The surface that the nanobody covers is a helical face of its target, a DUF2218 domain-containing protein from Alphaproteobacteria, where charged and nonpolar side chains lie beside neighbouring loops. Nothing here is measured in a laboratory: the structures and the effects of mutations are all computed.

Target sequence: MTDATETQRAVAEVRTAHAKRYMGQLCKHFAHKVPAELEETSGVVRFPFGTLHARAEDDRLILEVEATPENLARIEEVTASHLVRFAFREEIAIDWRPA

Starting nanobody (VHH) sequence: QVQLVESGGGLVQAGGSLRLSCAASGFTGTILLEAWYRQAPGKEREWVAAITRFGGTTRYADSVKGRFTISRDNAKNTVYLQMNSLKPEDTAVYYCNVQMLDDYARIIMYWGQGTQVTVSA

Modelled complex:
């Protein structure tokens, strides 16, 4: 049984040739609102409700979120909905799995 | 303007089932997810289940996993909570909830009026 205040982790692997661009768009979009860090192949966004880590590879974007059970759906949806908007020229699949 | 209307609550014996409905209207922004919360007498409101708008991913509190199912009918703009194998501990006011993200990355929540679920031993 998971304590409601304990964080859980979820990971999504997004197949795309544009991982660096999407990661940059995610981090830069939120940097005006919350603490965010962006490097060439990695990024971090610290929402009030959880933390998003991104890592860009040539053919995929690795997304990892950490949040309480209640907040996991929120950070997953915020991440996925923005990424889909940035990826308007292609269809991407975002499937979250426990880490 | 924004309205969330719950229905389907009532009195049921332990082991029984109920299906809650929540009709939503008046939303003009992008909804992140819909959720159900509940509040038992003398306790804080607690999260029960959520369904995301993108992908329709469902998540559940541990106390209801395997017994409750959240779903959405987009044509009716209605969210459901199917509650099976009900226990007296499930007795609470159940609230429909819609969540949006504001310009400061904060979660904005809209609440329905609540519907009473009472599970007798």
């Amino acid at each position: 049984m998971t304590d409601a205040t304990e964080t859980q982790r979820a990971v999504a692997e997004v197949r795309t040739a544009h991982a660096k661009r999407y990661m940059g768009q995610l981090c830069k979009h939120f940097a005006h609102k919350v603490p965010a860090e962006l490097e060439e192949t990695s990024g971090v966004v610290r929402f009030p409700f959880g933390t998003l880590h991104a890592r860009a590879e040539d053919d995929r974007l690795i997304l990892e979120v950490e949040a309480t059970p209640e907040n996991l759906a929120r950070i997953e949806e915020v991440t996925a909905s923005h990424l889909v908007r940035f990826a308007f020229r292609e269809e991407i699949a975002i499937d979250w799995r426990p880490a | 303007q924004v309205q969330l209307v719950e229905s389907g609550g009532g009195l049921v014996q332990a082991g029984g089932s109920l299906r809650l409905s929540c009709a939503a209207s008046g939303f003009t922004g992008t909804i992140l997810l819909e959720a159900w919360y509940r509040q038992a007498p003398g306790k804080e409101r607690e999260w029960v289940a959520a369904i995301t708008r993108f992908g329709g991913t469902t998540r559940y509190a541990d106390s209801v996993k395997g017994r409750f199912t959240i779903s959405r009918d987009n044509a009716k703009n209605t969210v459901y909570l199917q509650m099976n194998s009900l226990k007296p501990e499930d007795t609470a006011v159940y609230y429909c909830n819609v969540q949006m993200l504001d310009d400061y990355a904060r979660i904005i929540m809209y609440w329905g009026q609540g519907t009473q679920v009472t599970v007798s031993a």

Residues are numbered sequentially along each chain, without an antibody numbering scheme. Each candidate is made from, and compared with, the working design, meaning the best so far. Mutations always belong to the binder.

## Candidate 1: L33D+F54P

In CDR1, L33 rests against target A73 and R74. In CDR2, F54 covers target A80 and V84, and its backbone hydrogen-bonds to target E77. The pair is predicted to destabilize the complex greatly, and no reliable pose emerges. Burying a charge or constraining the backbone with proline could each be responsible.

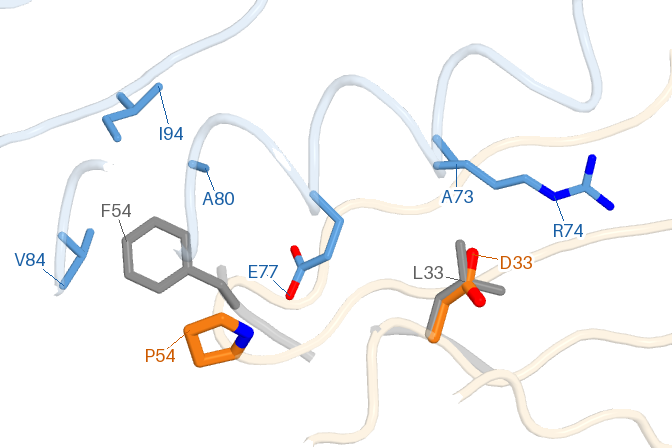
L33D+F54P laid onto the earlier pose near target A73, R74 and E77, with old side chains gray, new ones orange and target residues blue. Only one of the repeated predictions is pictured each time, with dashes for its possible hydrogen bonds; a bond that most other predictions lack is treated as absent in the text.

## Candidate 2: T52I+F54N

T52, in CDR2, lies against target A73 and E77, while F54 reaches target A80 and V84. Severe destabilization is predicted, with no dependable placement of the binder. Isoleucine may crowd the helix, though asparagine's contribution cannot be separated.

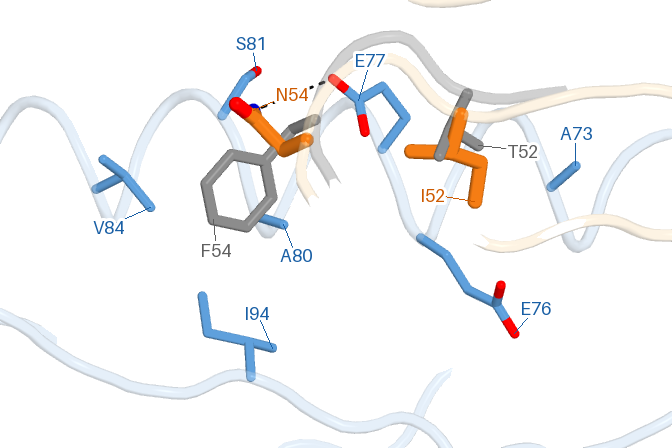
T52I+F54N beside target A73, E77, A80 and V84.

## Candidate 3: R53K+Y104E

R53 in CDR2 only grazes target E77, as Y104 in CDR3 does target K33. Predicted stability is essentially unchanged, and the starting design stays. Both replacements remain just as peripheral, so their charges apparently find no firm partner, although binder F54 gains contact with target S81.

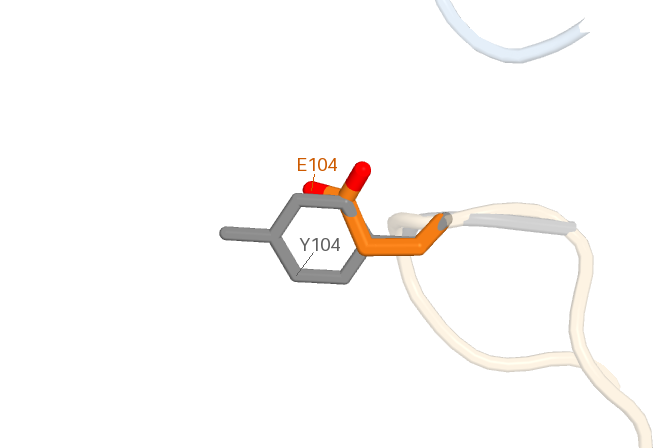
Y104E, with no target residue close enough to be drawn.

## Candidate 4: R59L+L101E

R59 in CDR2 lies along target L72 and A73 and forms a salt bridge with E76. L101 in CDR3 contacts target F49 and V78. The mutations are predicted to destabilize the complex, and the pose changes. L59 now meets target R21 and F88, while E101 pairs with target K33 and hydrogen-bonds to H29 and H82. Losing a salt bridge while charging a nonpolar contact plausibly undermines the original arrangement.

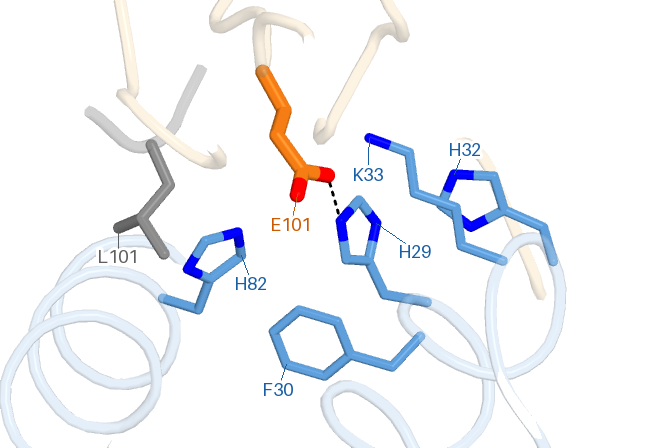
L101E near target H29, K33 and H82, with the old binder laid onto the new pose.

## Candidate 5: T52Y+D103Y

T52 sits against target A73 and E77, whereas D103 in CDR3 scarcely reaches target K33. With tyrosine at both, the complex is predicted to be far less stable and has no trustworthy pose. A ring may not fit the close quarters at position 52, but neither mutation is tested alone.

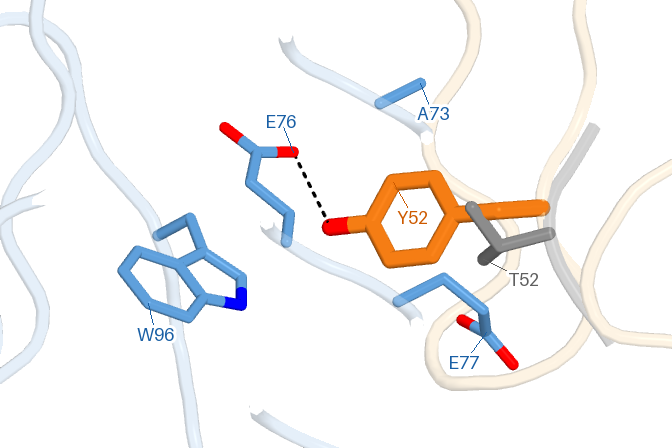
T52Y near target A73, E76, E77 and W96.

## Candidate 6: L33G+F54Y

L33 covers target A73 and R74, and F54 covers target A80 and V84. This combination is predicted to destabilize the complex sharply. Y54 keeps the old contacts and adds hydrogen bonds to the backbone of target I92 and I94. G33, however, makes no consistent contact, and binder D62 loses its bond to the backbone of target T2. The missing leucine packing is the likelier cause.

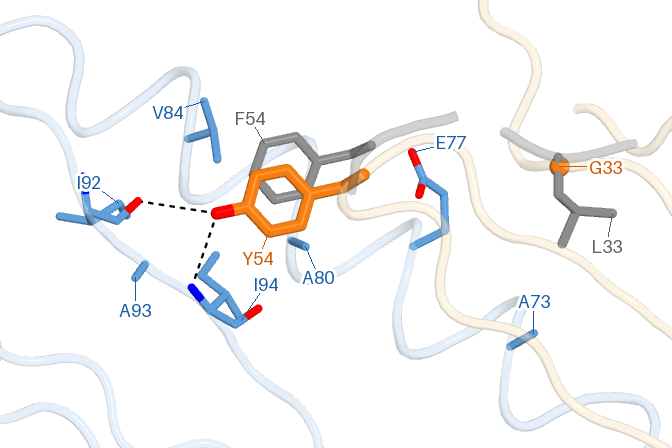
L33G+F54Y with target A73, A80, V84, I92 and I94.

## Candidate 7: Y104D+A105V

In CDR3, Y104 brushes target K33, and A105 hovers at the edge of target K33, V34, F47, P48 and F49. The pair is predicted to stabilize the complex and becomes the working design. D104 forms a salt bridge with target K33, while V105 nestles against target F30, K33, V34, F47 and F49. Valine probably fills nonpolar space that alanine cannot reach, although the gain may come from either mutation or both.

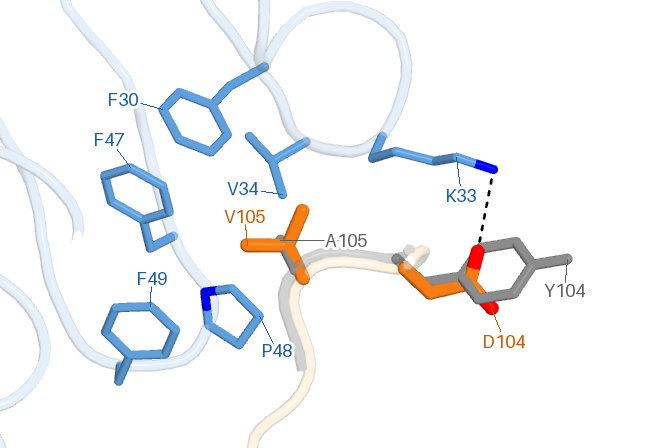
Y104D+A105V among target F30, K33, V34, F47 and F49.

## Candidate 8: F54A+G55L

F54 contacts target A80 and V84 and bonds through its backbone to E77, while its CDR2 neighbour G55 has no lasting contact. Stabilization is predicted, and both mutations are carried forward. A54 retains the backbone bond and L55 settles on target A80 and I94, though binder D62 loses a hydrogen bond to target T2. Leucine seems to take over the nonpolar role, making the ring dispensable in this pairing.

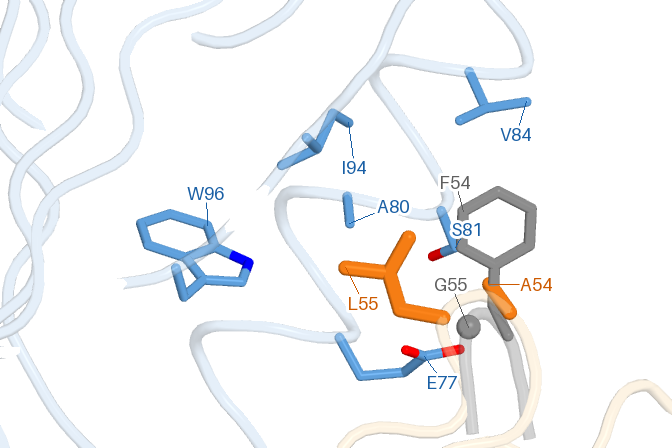
F54A+G55L beside target E77, A80, V84 and I94.

## Candidate 9: L101F+D103P

L101 rests on target F49 and V78, and D103 is barely within reach of target K33. The complex is predicted to be about as stable as before, so neither mutation is kept. F101 additionally reaches target F30 and H82, and P103 stays marginal, but binder V105 loses target F49. The larger ring may simply redistribute the packing.

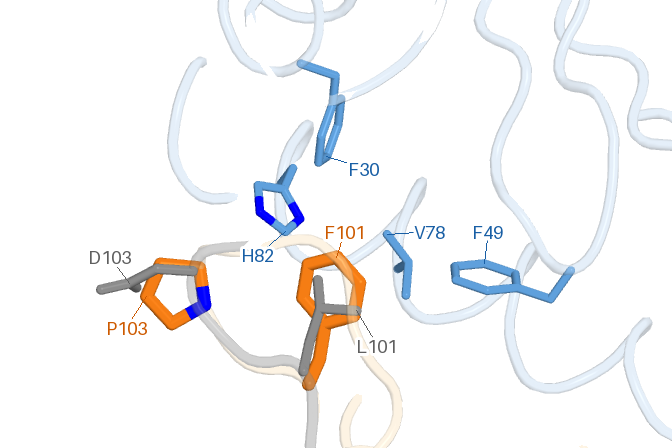
L101F+D103P near target F30, F49, V78 and H82.

## Candidate 10: R53T+I107V

In the working design, R53 bonds through its backbone to target E77, and I107 in CDR3 lies on target F49 and R74. No appreciable change in stability is predicted, and the working design stands. Both replacements preserve these contacts, as expected for a backbone bond and a conservative trimming. Binder L32 and Y37 lose contacts with target R74, while binder D62 regains its bond to target T2.

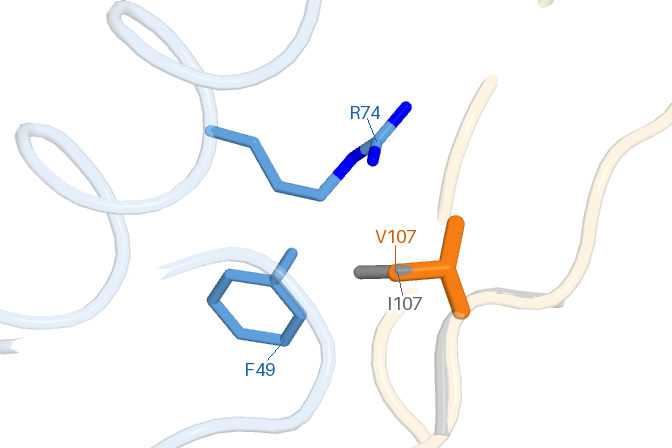
I107V against target F49 and R74.

## Candidate 11: R59P+D104E

Each original residue forms a salt bridge, R59 with target E76 and D104 with target K33. The candidate is predicted to destabilize the complex markedly. Both bridges disappear: P59 touches only target A73, and E104 hardly meets target K33. Binder L33 and T52 also lose target A73. Proline may disturb the seating on the helix, and glutamate, as in candidate 3, seems poorly placed to pair with the lysine.

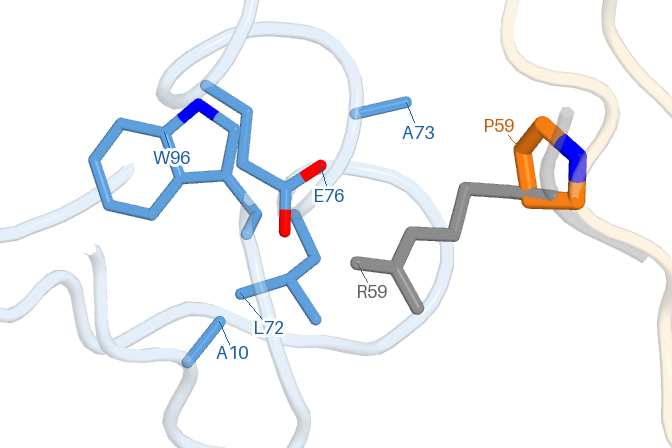
R59P near target L72, A73 and E76.

## Candidate 12: L32Y+T52N

L32 in CDR1 spans target R74, E77 and V78. T52 contacts target A73 and E77 and, in the working design, hydrogen-bonds to the latter. A large loss of stability is predicted, leaving no credible pose. Both replacements are larger, and either could disrupt a snug fit against the helix.

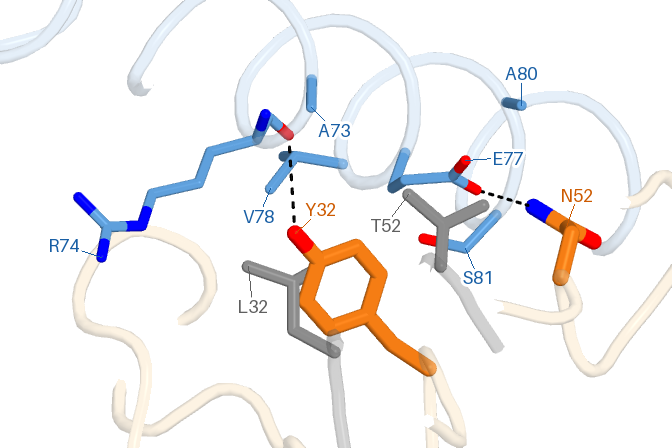
L32Y+T52N with target A73, R74, E77 and V78.

## Candidate 13: L32D+R59Q

L32 leans on target R74, E77 and V78, while R59 lies over target L72 and A73 and pairs with E76. These mutations are predicted to destabilize the complex severely, and its geometry becomes uncertain. Aspartate would bring negative charge beside target E77, and glutamine cannot form a salt bridge; either may matter.

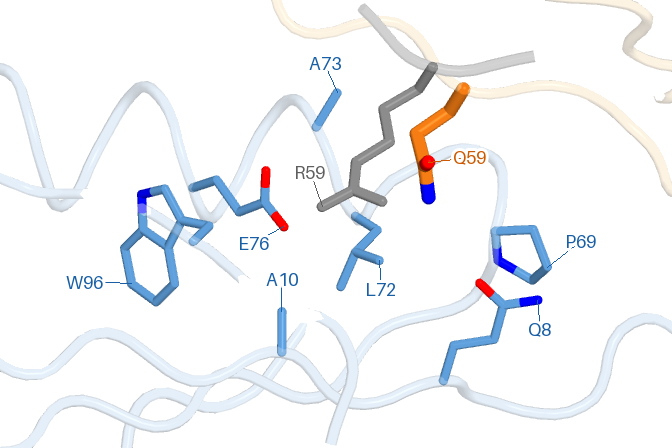
R59Q near target L72, A73 and E76.

## Candidate 14: Q99W+M109D

In CDR3, Q99 hydrogen-bonds to target R74, which M109 only skims. The predicted complex is much less stable. W99 contacts target F49, R74 and V78, and D109 forms a salt bridge with target R74. Yet binder L32 loses target R74 and V78, and binder T52 loses its bond to target E77. The bulky tryptophan may gain its contacts by displacing better ones.

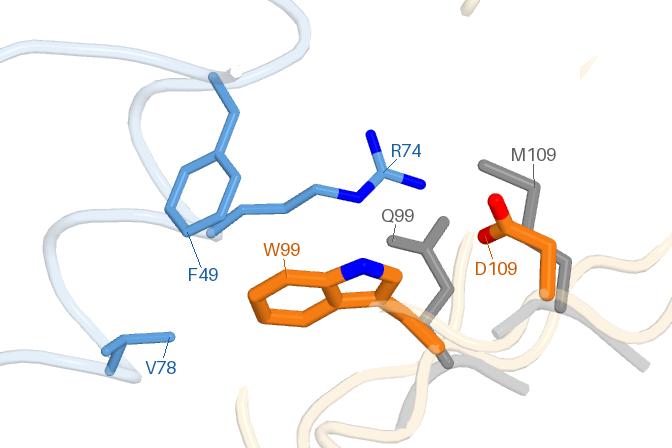
Q99W+M109D beside target F49, R74 and V78.

## Candidate 15: R53I+T57I

Within CDR2, R53 makes a backbone hydrogen bond to target E77, and T57 lightly touches target E76. Together the isoleucines are predicted to stabilize the complex, giving a new working design. I57 lies against target E76, while I53 barely meets the target. Binder L55 leaves target I94, instead contacting E77 and bonding to it through the backbone. The loop may sit better on the helix, using the nonpolar stems of the glutamates, though neither mutation is isolated.

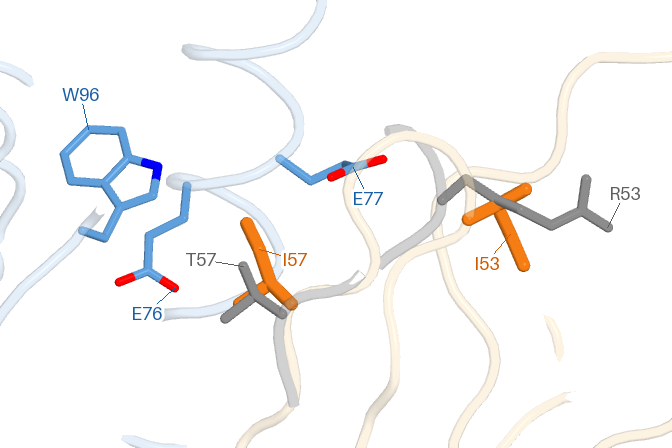
R53I+T57I near target E76, E77 and W96.

## Candidate 16: D104N+I107K

D104 pairs with target K33, and I107 covers target F49 and R74. The changes are predicted to be strongly destabilizing. N104 shifts to target F30, V78 and H82, while K107 leaves target F49 and bonds to E70 and N71. Binder L101 loses target F49 and V78. The new polar contacts appear to draw CDR3 out of its nonpolar seat.

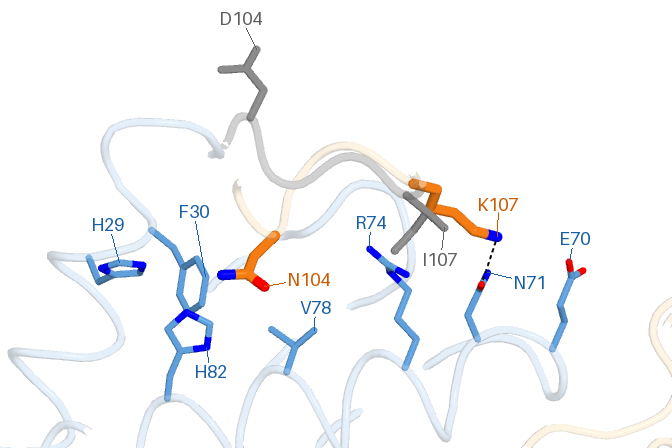
D104N+I107K among target F30, E70, N71, R74 and H82.

## Candidate 17: D103G+M109Q

Both original residues are peripheral, D103 near target K33 and M109 near target E70 and R74. The pair is predicted to destabilize the complex. G103 has no steady contact, and Q109 only grazes target R74. Binder D104 gains target H29 and F30, but binder L32 and Y37 lose contacts with target R74, and binder L101 loses target F49. The mutated residues' own contacts explain little; a change in loop shape is possible.

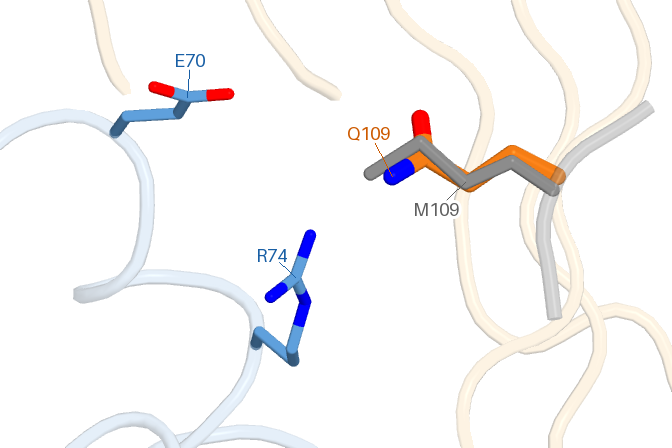
M109Q near target E70 and R74.

## Candidate 18: T52G+M109W

T52 contacts target A73 and hydrogen-bonds to E77, while M109 skirts target E70 and R74. Stability is predicted to fall steeply. G52 hardly reaches target E77, and W109 lies on target R74. Binder Y37 loses its bond to that arginine, and binder L101 and V105 both lose target F49. Removing threonine's support and adding bulk by the arginine could each unsettle the interface.

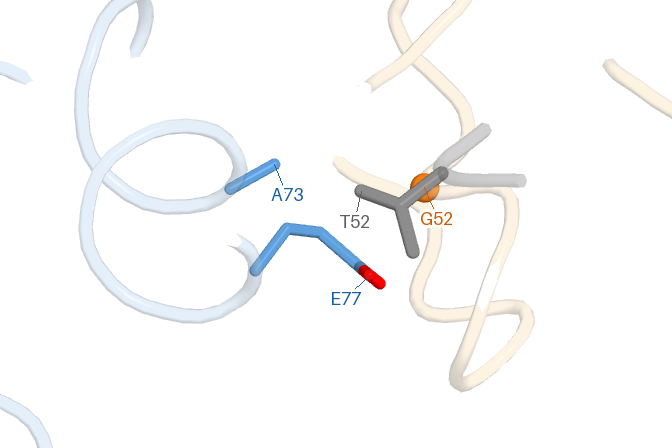
T52G beside target A73 and E77.

## Candidate 19: L55Y+R59I

L55 rests on target E77 and A80, with a backbone bond to E77, and R59 forms its salt bridge with target E76. Pronounced destabilization is predicted, without a convincing pose. Isoleucine cannot keep the bridge, and tyrosine may be too large, but their effects are inseparable.

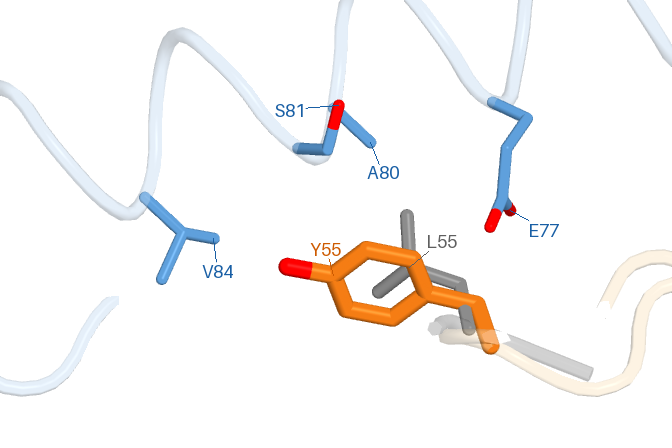
L55Y near target E77, A80, S81 and V84.

## What the target asks of a binder

The best design overall is candidate 15, which carries R53I+F54A+G55L+T57I+Y104D+A105V. Its modelled interface is confident, and the complex is predicted to be far more stable than the starting one.

Final sequence: QVQLVESGGGLVQAGGSLRLSCAASGFTGTILLEAWYRQAPGKEREWVAAITIALGITRYADSVKGRFTISRDNAKNTVYLQMNSLKPEDTAVYYCNVQMLDDDVRIIMYWGQGTQVTVSA

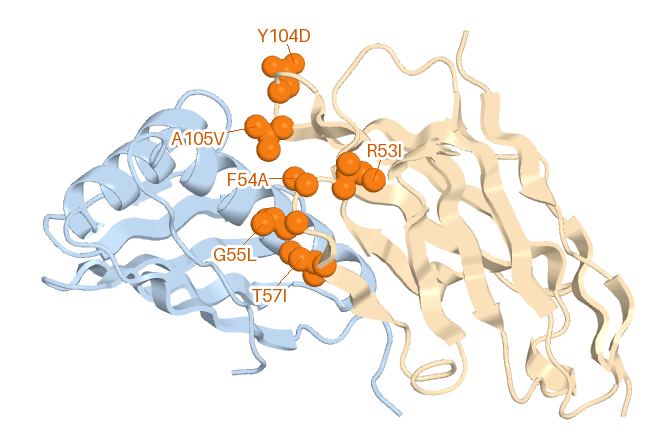
The whole final complex, with the target pale blue, the binder pale orange and side chains that differ from the start as orange spheres.

Along the target helix from P69 to S81, the predictions favor close aliphatic packing from binder L32, L33, L55 and I57. They also favor a small hydroxyl-bearing residue, T52, beside target E77, backbone bonds to that glutamate from binder positions 54 and 55, and a long cation, R59, opposite target E76. Every candidate altering binder position 32, 33, 52 or 59 is predicted to lose stability, although always alongside a second mutation. Binder Q99 and framework Y37 hydrogen-bond to target R74, while framework W47 and D62, never varied, meet target P69 and E70, and target T2, respectively.

At the adjoining patch around target V34, F47, F49 and V78, the predictions favor nonpolar side chains at binder positions 101, 105 and 107, with a short acid at 104 facing target K33. Binder position 53 appears tolerant, as do modest nonpolar exchanges at 101 and 107. The changes to avoid, on this computed evidence, are charges in the nonpolar contacts, glycine in place of packing side chains, and bulky rings at binder positions 32, 52 or 99. New contacts do not appear to help when they cost the established packing around target R74 and F49.